The target is a 2'-5' RNA ligase family protein from a Bacillota bacterium: MQRIKGSRWGMTKGQLYILRRRYPAVADFFLGITLPDEFAAEVENWRKRFAAPKTAPHITLIPPFSWSGTDQDLEEVISKSLEGISPFEIRAEGIGRFGRRVIYIDVELSQELLRVYQRVAAGLESRGVALEDRPYKPHITLATRLSPGEFSVYMEELGDYAPSETFPCQQVALFKMRVDGRKRQWQVIRQIAF

The starting binder is a nanobody: QVQLQESGGGLVQAGGSLRLSCAASGSIYSGYLMTWYRQAPGKQREWVATMDYMGETDYASSVEGRFTLSRDNAKNTVYLQMNSLKPEDTAVYYCNLAQGDGDYWGQGTQVTVSS

Backbone model:
Amino acid sequence: MQRIKGSRWGMTKGQLYILRRRYPAVADFFLGITLPDEFAAEVENWRKRFAAPKTAPHITLIPPFSWSGTDQDLEEVISKSLEGISPFEIRAEGIGRFGRRVIYIDVELSQELLRVYQRVAAGLESRGVALEDRPYKPHITLATRLSPGEFSVYMEELGDYAPSETFPCQQVALFKMRVDGRKRQWQVIRQIAF
Amino acid sequence: QVQLQESGGGLVQAGGSLRLSCAASGSIYSGYLMTWYRQAPGKQREWVATMDYMGETDYASSVEGRFTLSRDNAKNTVYLQMNSLKPEDTAVYYCNLAQGDGDYWGQGTQVTVSS
Repeated sequence: MQRIKGSRWGMTKGQLYILRRRYPAVADFFLGITLPDEFAAEVENWRKRFAAPKTAPHITLIPPFSWSGTDQDLEEVISKSLEGISPFEIRAEGIGRFGRRVIYIDVELSQELLRVYQRVAAGLESRGVALEDRPYKPHITLATRLSPGEFSVYMEELGDYAPSETFPCQQVALFKMRVDGRKRQWQVIRQIAF
Repeated sequence: QVQLQESGGGLVQAGGSLRLSCAASGSIYSGYLMTWYRQAPGKQREWVATMDYMGETDYASSVEGRFTLSRDNAKNTVYLQMNSLKPEDTAVYYCNLAQGDGDYWGQGTQVTVSS
């Protein structure tokens, strides 16, 4: 920090820290779909074994992006994007992988889920958010950043596990990155219904 | 089909900096894992850093604090900012993308750090 010791800017590190905590800054968000409690608990039991993602069980809809407006403005953009969407069912079935590095529960990309993704992506892009332009492949991560040995162990422990869940989707969850001391974690700050 | 192209390698003095890019093209899913590896002559390929589609990063202890991953979501590109370079960092750097059943590799970019 520049010369803080009483010269023209006058602020100590403590005062600057307090000021930053009171004024909003650009923050990171993502959009997801949360799971029903019993299914989430099932997923979490597998995830807790090893190599779990840091984020709670979910289906990612829009991966992390930065937003400099208010949280309320972001919520309104998403809510507007979802106007006219009716509740639909999500089907999570089977085990998939990214190479030998990630293991997940597969999620069917229905026309309804695709529409939600496309609508929200377009809404965010209309407000200047830069998003990846790629095919949407929904999934629920069980294990990530696996070594080849870890991958083999995890697959062996899964054995014949064959998840098959169908549940209603009638809202999207807005996650905000929270920093509390040294800890960084995603926290659901809104559920946006449709 | 995924195609990866590394760039940004070159010759640099010890203590210097380089920024590597890994540009991805083709059918890249919304869920993936991007990894940088490096290989010096006569040595095994070693893991350097990993970034997932959620932006979570992890680094080898030999580079932590000196190398930083970032990405440009609009360009399907991951960057490796390499600072405080050492002769031991001399290697061909490869990027790797894991998605679906596939494991894809670029052709590599040479980084040479002279003392």

Residues are numbered sequentially along each chain, without an antibody scheme. The site combines strands bearing target F30, T60, F98 and H139 with loops bearing target K54, R134 and R145, and all three CDRs reach it. The structures and binding outcomes here are computer predictions, with nothing measured. Each round modifies the incumbent, the best design so far.

## Round 1: G31->A

What does a methyl group do at CDR1's G31, which grazes target F98 and H139?

Prediction: The replacement is tolerated, but the incumbent stays. Alanine packs on target F98 while binder A98 loses contact with that ring, perhaps an even trade.

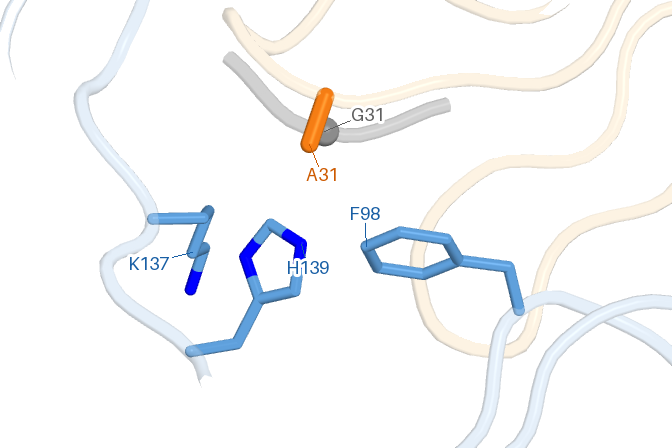
G31->A near target F98, K137 and H139, with the old side chain gray, the new one orange and target residues blue. Here and below, any dashes link polar atoms that lie close in one sampled model; the discussion ignores those that don't recur across predictions.

## Round 2: I28->S + Y53->L

CDR1's I28 rests on target R134, and CDR2's Y53 packs against target T60 and H139, hydrogen bonding to the histidine. What if both shrink?

Prediction: A large loss, and the pair is dropped. No reliable pose emerges. Removing the aromatic ring may be costly, but the two effects cannot be separated.

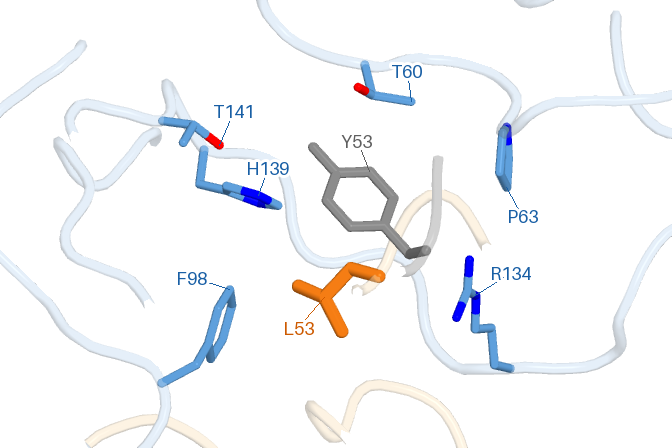
Y53->L among target T60, H139 and T141.

## Round 3: G102->T

CDR3's G102 only brushes target G99. How does threonine fare?

Prediction: It boosts binding and joins the incumbent. Threonine also just brushes target G99, while binder E56 and T57 gain hydrogen bonds to target K54. The benefit may be indirect, perhaps from a less flexible CDR3.

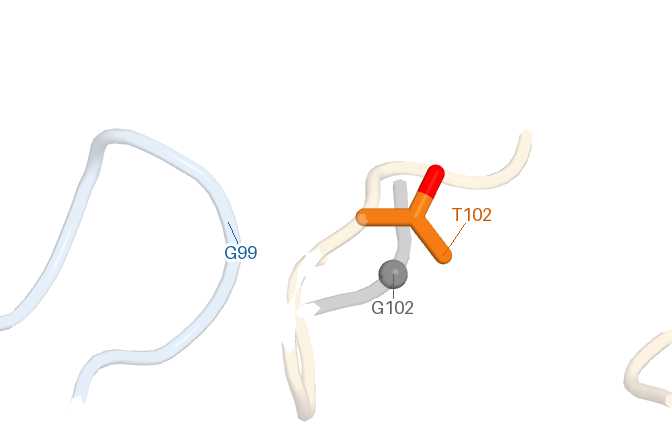
G102->T beside target G99.

## Round 4: Y53->F

Binder Y53 now packs on and hydrogen bonds to target T60 and H139. Does its hydroxyl matter?

Prediction: Affinity is about the same, so tyrosine stays. Phenylalanine gives up the hydrogen bonds but keeps the packing and adds target P63, suggesting that the ring does most of the work.

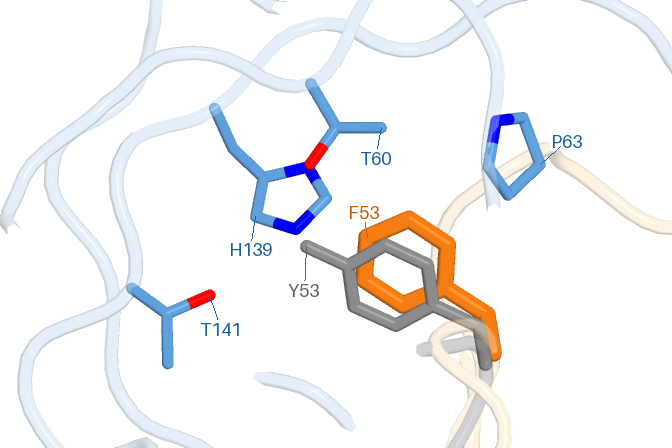
Y53->F with target T60, P63 and H139.

## Round 5: D101->L + T102->E

In CDR3, D101 forms a salt bridge with target R97, and T102 lies lightly against target G99. What if the negative charge moves along one position?

Prediction: Binding is diminished, and neither replacement is kept. Leucine hardly reaches target R97, glutamate finds no steady partner, and CDR1 loses contacts with target P135 to K137. Either replacement could be responsible.

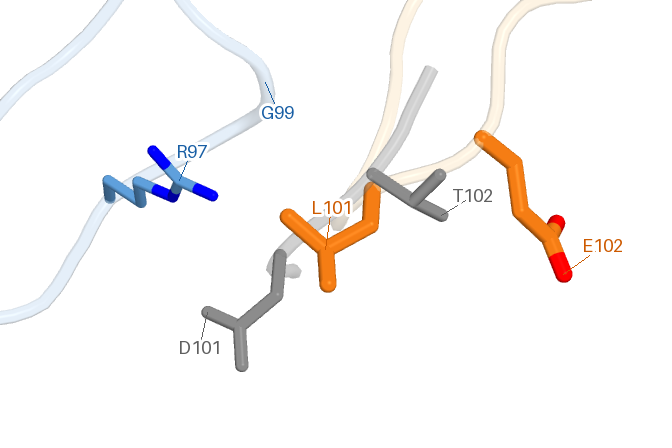
D101->L + T102->E near target R97 and G99.

## Round 6: D101->S

What happens if binder D101, the partner of target R97, alone becomes serine?

Prediction: No real change, and the incumbent holds. Serine only skims target R97 and G99, so the salt bridge looks dispensable. Its removal probably does not explain the previous round.

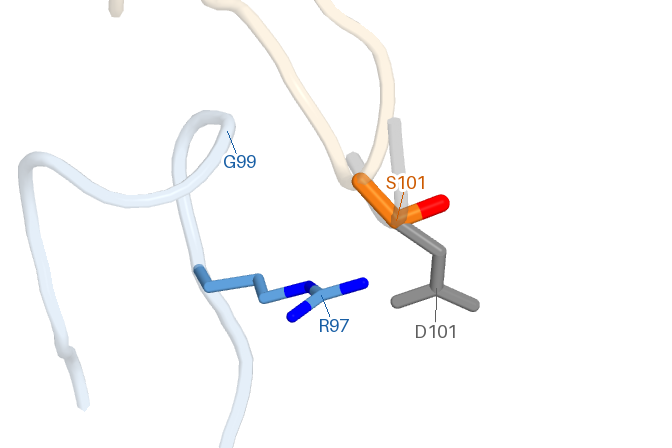
D101->S near target R97 and G99.

## Round 7: L33->V + E56->K

CDR1's L33 packs on target R101, V102 and R145. CDR2's E56 bridges to target R145 and hydrogen bonds to the backbone of target K54 and T55. What follows from shortening one and reversing the other's charge?

Prediction: The pair is severely damaging and is discarded. The complex has no dependable pose. Lysine would face positive target residues and valine might fall short of its partners, though neither is tested alone.

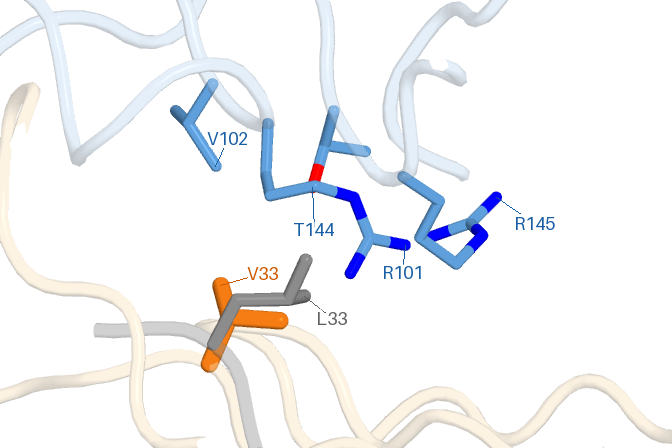
L33->V laid onto the earlier design's pose, with target R101, V102 and R145.

## Round 8: Q99->V

CDR3's Q99 makes only glancing contact with target F98 and G99. Can valine take its place?

Prediction: Affinity is far lower, so glutamine stays. The model cannot place the variant with confidence. Such faint contacts do not explain the loss, which might involve the loop's shape.

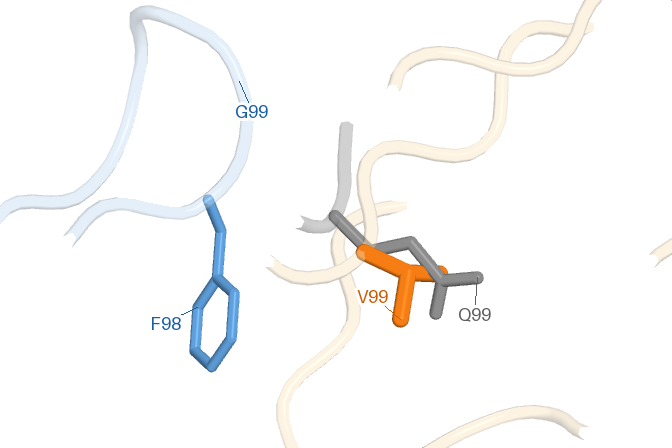
Q99->V near target F98 and G99.

## Round 9: D52->P

CDR2's D52 sits at the fringe of target T144 and R145. What does proline do here?

Prediction: A large loss, and the incumbent is unchanged. No convincing pose is found. Proline restricts the backbone and removes its amide hydrogen, which could distort the turn that presents binder Y53 and M54.

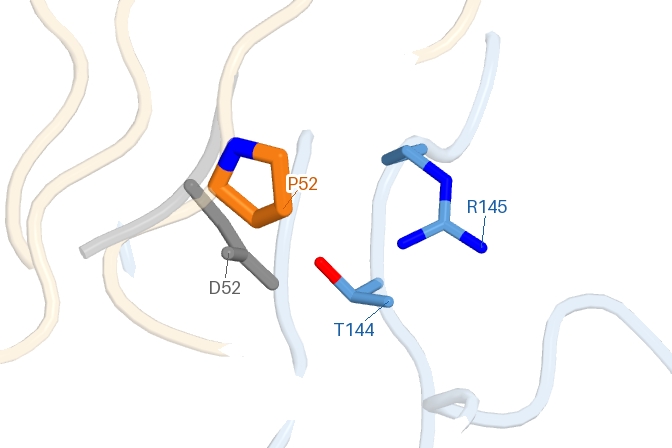
D52->P laid onto the earlier design's pose, beside target T144 and R145.

## Round 10: M54->Q + A98->E

CDR2's M54 nestles against target F30, T60 and P64, while CDR3's A98 touches target R101. How do polar side chains fare at both?

Prediction: They sharply diminish binding and are set aside. The pose becomes uncertain. Glutamine may be a poor match for methionine's mostly nonpolar surroundings, but glutamate could also contribute.

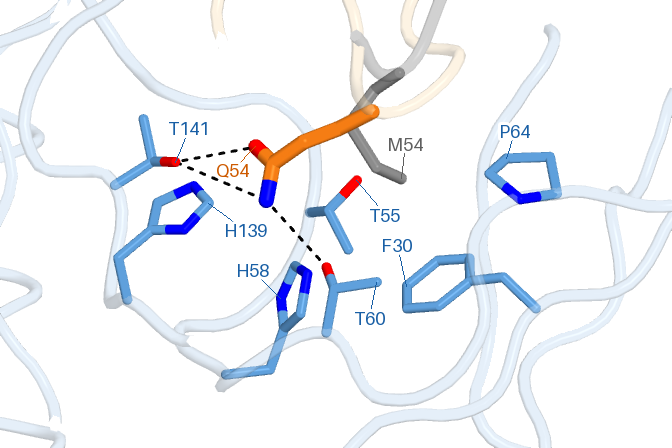
M54->Q among target F30, T60 and P64.

## Round 11: T57->D

CDR2's T57 hydrogen bonds to target K54 through its backbone. What does a negative side chain change?

Prediction: A large gain, making this the incumbent. Aspartate keeps the backbone bond and forms salt bridges with target K54 and R184. The pose shifts, bringing binder D52 against target T144 and R145 while CDR1 loses contacts with target P135 and K137. Pairing one acid with two positive neighbors is the likely benefit.

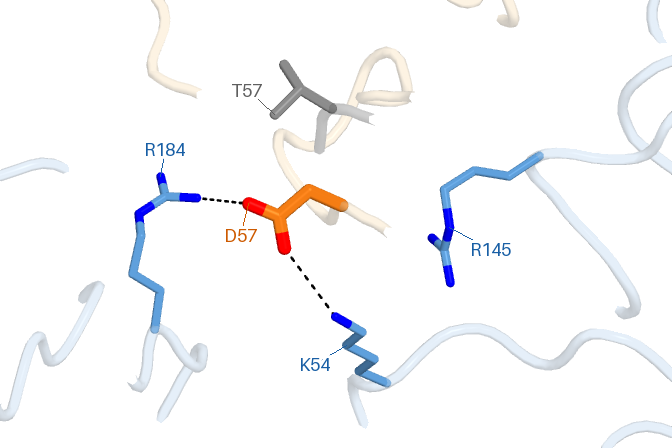
T57->D with target K54, R145 and R184.

## Round 12: Y53->Q

Binder Y53 now packs on target H139 and hydrogen bonds to it and to target T141. Can glutamine stand in?

Prediction: It is highly damaging, and tyrosine remains. Glutamine merely grazes target P63, P64 and R134, and binder D57 and D58 lose salt bridges to target R184 and K54, respectively. The ring may help seat the whole loop.

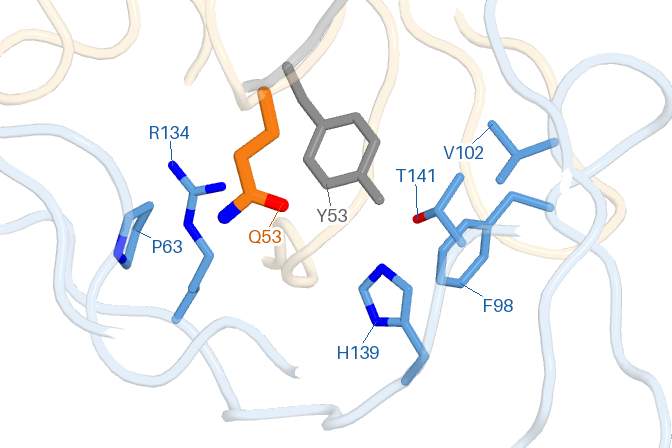
Y53->Q near target P63, R134, H139 and T141.

## Round 13: E56->Y

Binder E56 packs on target P53 and K54, hydrogen bonds to target K54 and T55, and bridges to target R145. How does an aromatic side chain compare?

Prediction: Affinity is lower, so glutamate is retained. In a shifted pose, tyrosine packs on target K54, R184 and W186 and still bonds to target T55. The new packing apparently cannot make up for the lost charge pair.

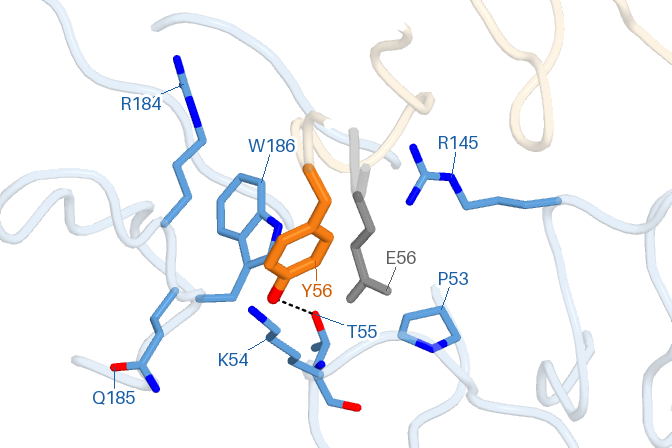
E56->Y among target K54, T55, R145, R184 and W186.

## Round 14: Y53->K

What about lysine in place of binder Y53, against target H139 and T141?

Prediction: Binding is greatly diminished, and the incumbent stands. No trustworthy pose results. Lysine lacks a flat packing surface and brings positive charge to an already basic site, both plausible costs.

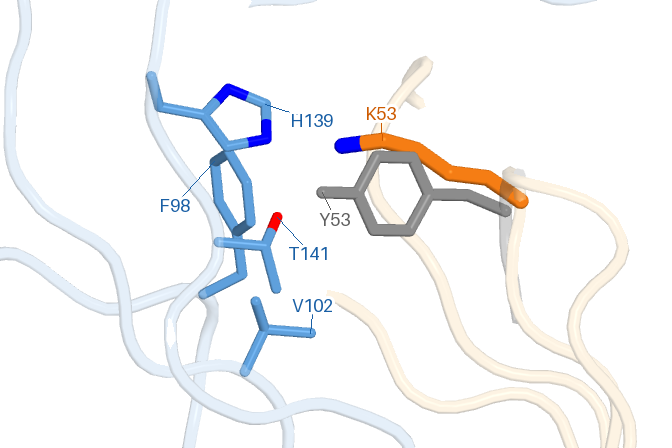
Y53->K laid onto the earlier design's pose, with target H139 and T141.

## Round 15: G31->E + Y53->H

Binder G31 skirts target F98 and V102, and binder Y53 leans on target H139. What do an acid and a smaller ring do together?

Prediction: A large loss, so neither goes forward. Glutamate packs on target F98, but histidine only brushes target P64, and binder E56 loses its bridge to target R145. Histidine may be too small or polar, although glutamate may share the blame.

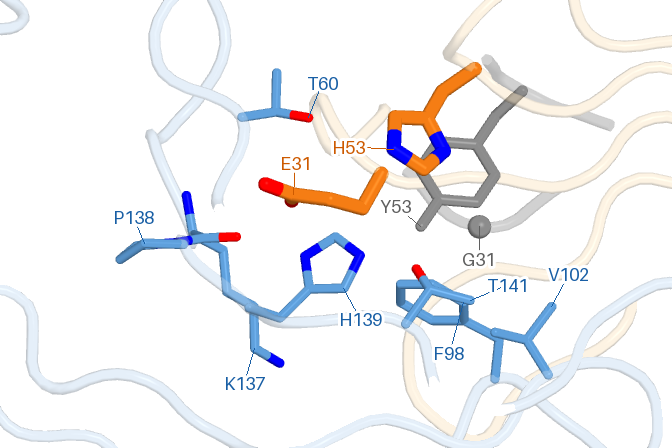
G31->E + Y53->H near target F98, V102, H139 and T141.

## Round 16: D103->Y

CDR3's D103 forms a salt bridge with target R101. Can tyrosine substitute?

Prediction: The replacement is strongly damaging and is not kept. Tyrosine makes scant contact with target R100 and R101, so it seems to surrender a polar partnership for almost no packing.

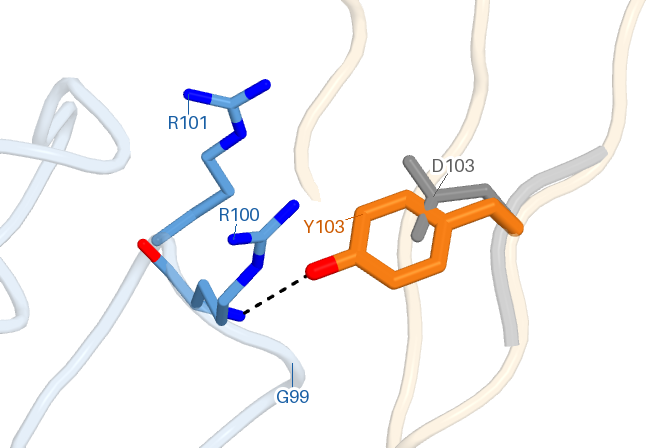
D103->Y near target R100 and R101, with the old binder laid onto the new pose.

## Round 17: I28->L + G55->L

CDR1's I28 packs on target R134 and bonds to it through the backbone. CDR2's G55 has a backbone hydrogen bond to target R184. What does leucine do at both?

Prediction: The pair is advantageous and enters the incumbent. Binder L28 has no steady target contact, while binder L55 keeps the backbone bond and packs on target D28, P64 and W186. That added packing is the likelier cause, though it is not isolated.

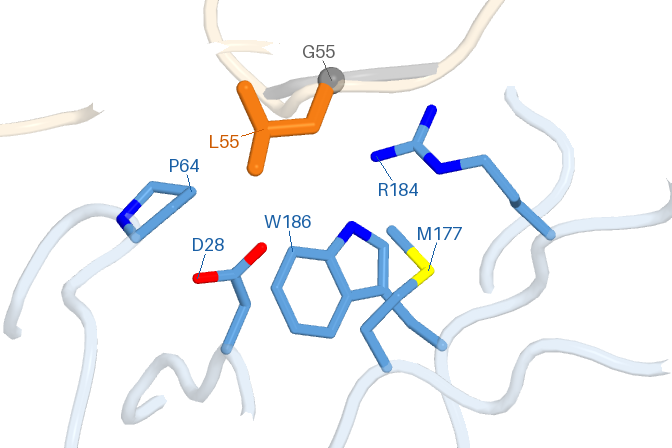
G55->L among target D28, P64, R184 and W186.

## Round 18: A98->Q

Binder A98 packs on target R101. What does a longer, polar side chain offer?

Prediction: It is tolerated without a gain, so alanine stays. Glutamine packs on and hydrogen bonds to target R101, while binder D103 loses its bridge to that arginine. One polar contact seems to replace another.

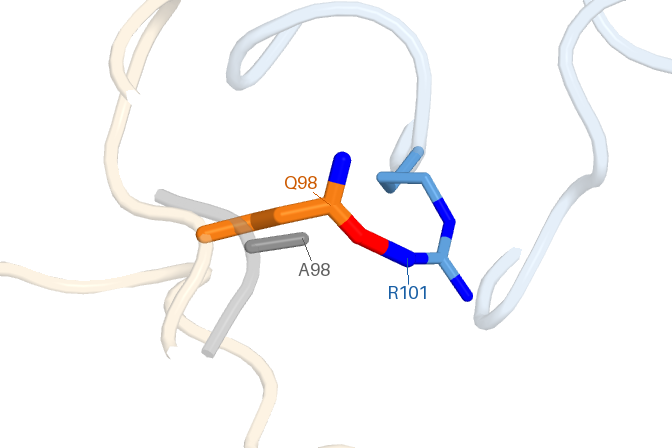
A98->Q beside target R101.

## What the target wants

The best design carries I28->L + G55->L + T57->D + G102->T, with predicted affinity far above the start: QVQLQESGGGLVQAGGSLRLSCAASGSLYSGYLMTWYRQAPGKQREWVATMDYMLEDDYASSVEGRFTLSRDNAKNTVYLQMNSLKPEDTAVYYCNLAQGDTDYWGQGTQVTVSS

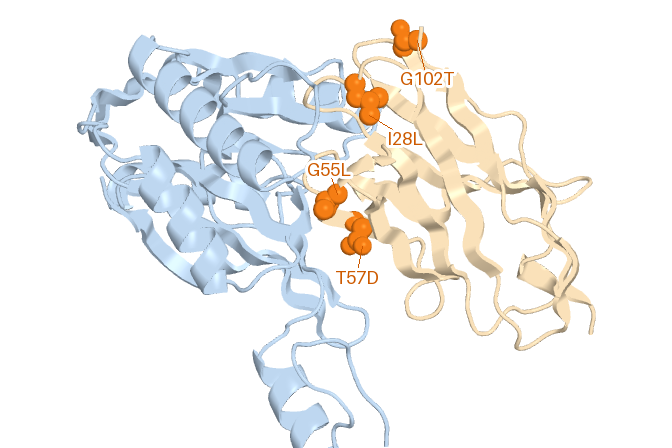
The final complex, with the target pale blue, the binder pale orange and side chains that differ from the start as orange spheres.

The predictions favor an interface centered on CDR2, with acids facing the target's positive residues. Binder D57, the clearest gain, pairs with target K54 and R184, while binder D52, E56 and D58 gather around target R145.

Within that loop, binder position 53 appears to need a six-membered aromatic ring against target H139, with the hydroxyl optional in the earlier pose. Nonpolar binder M54 and L55 cover target F30, P64 and W186, though neither was varied alone.

Outside CDR2, the predictions favor threonine over glycine at binder 102 and a polar partner for target R101, supplied by binder D103. Binder L33 packs on target R101 and R145. There is some latitude for binder A31, Q98 and S101.

They argue against nonaromatic side chains at binder 53, removing the acid at 56, proline at 52, valine at 99 and tyrosine at 103.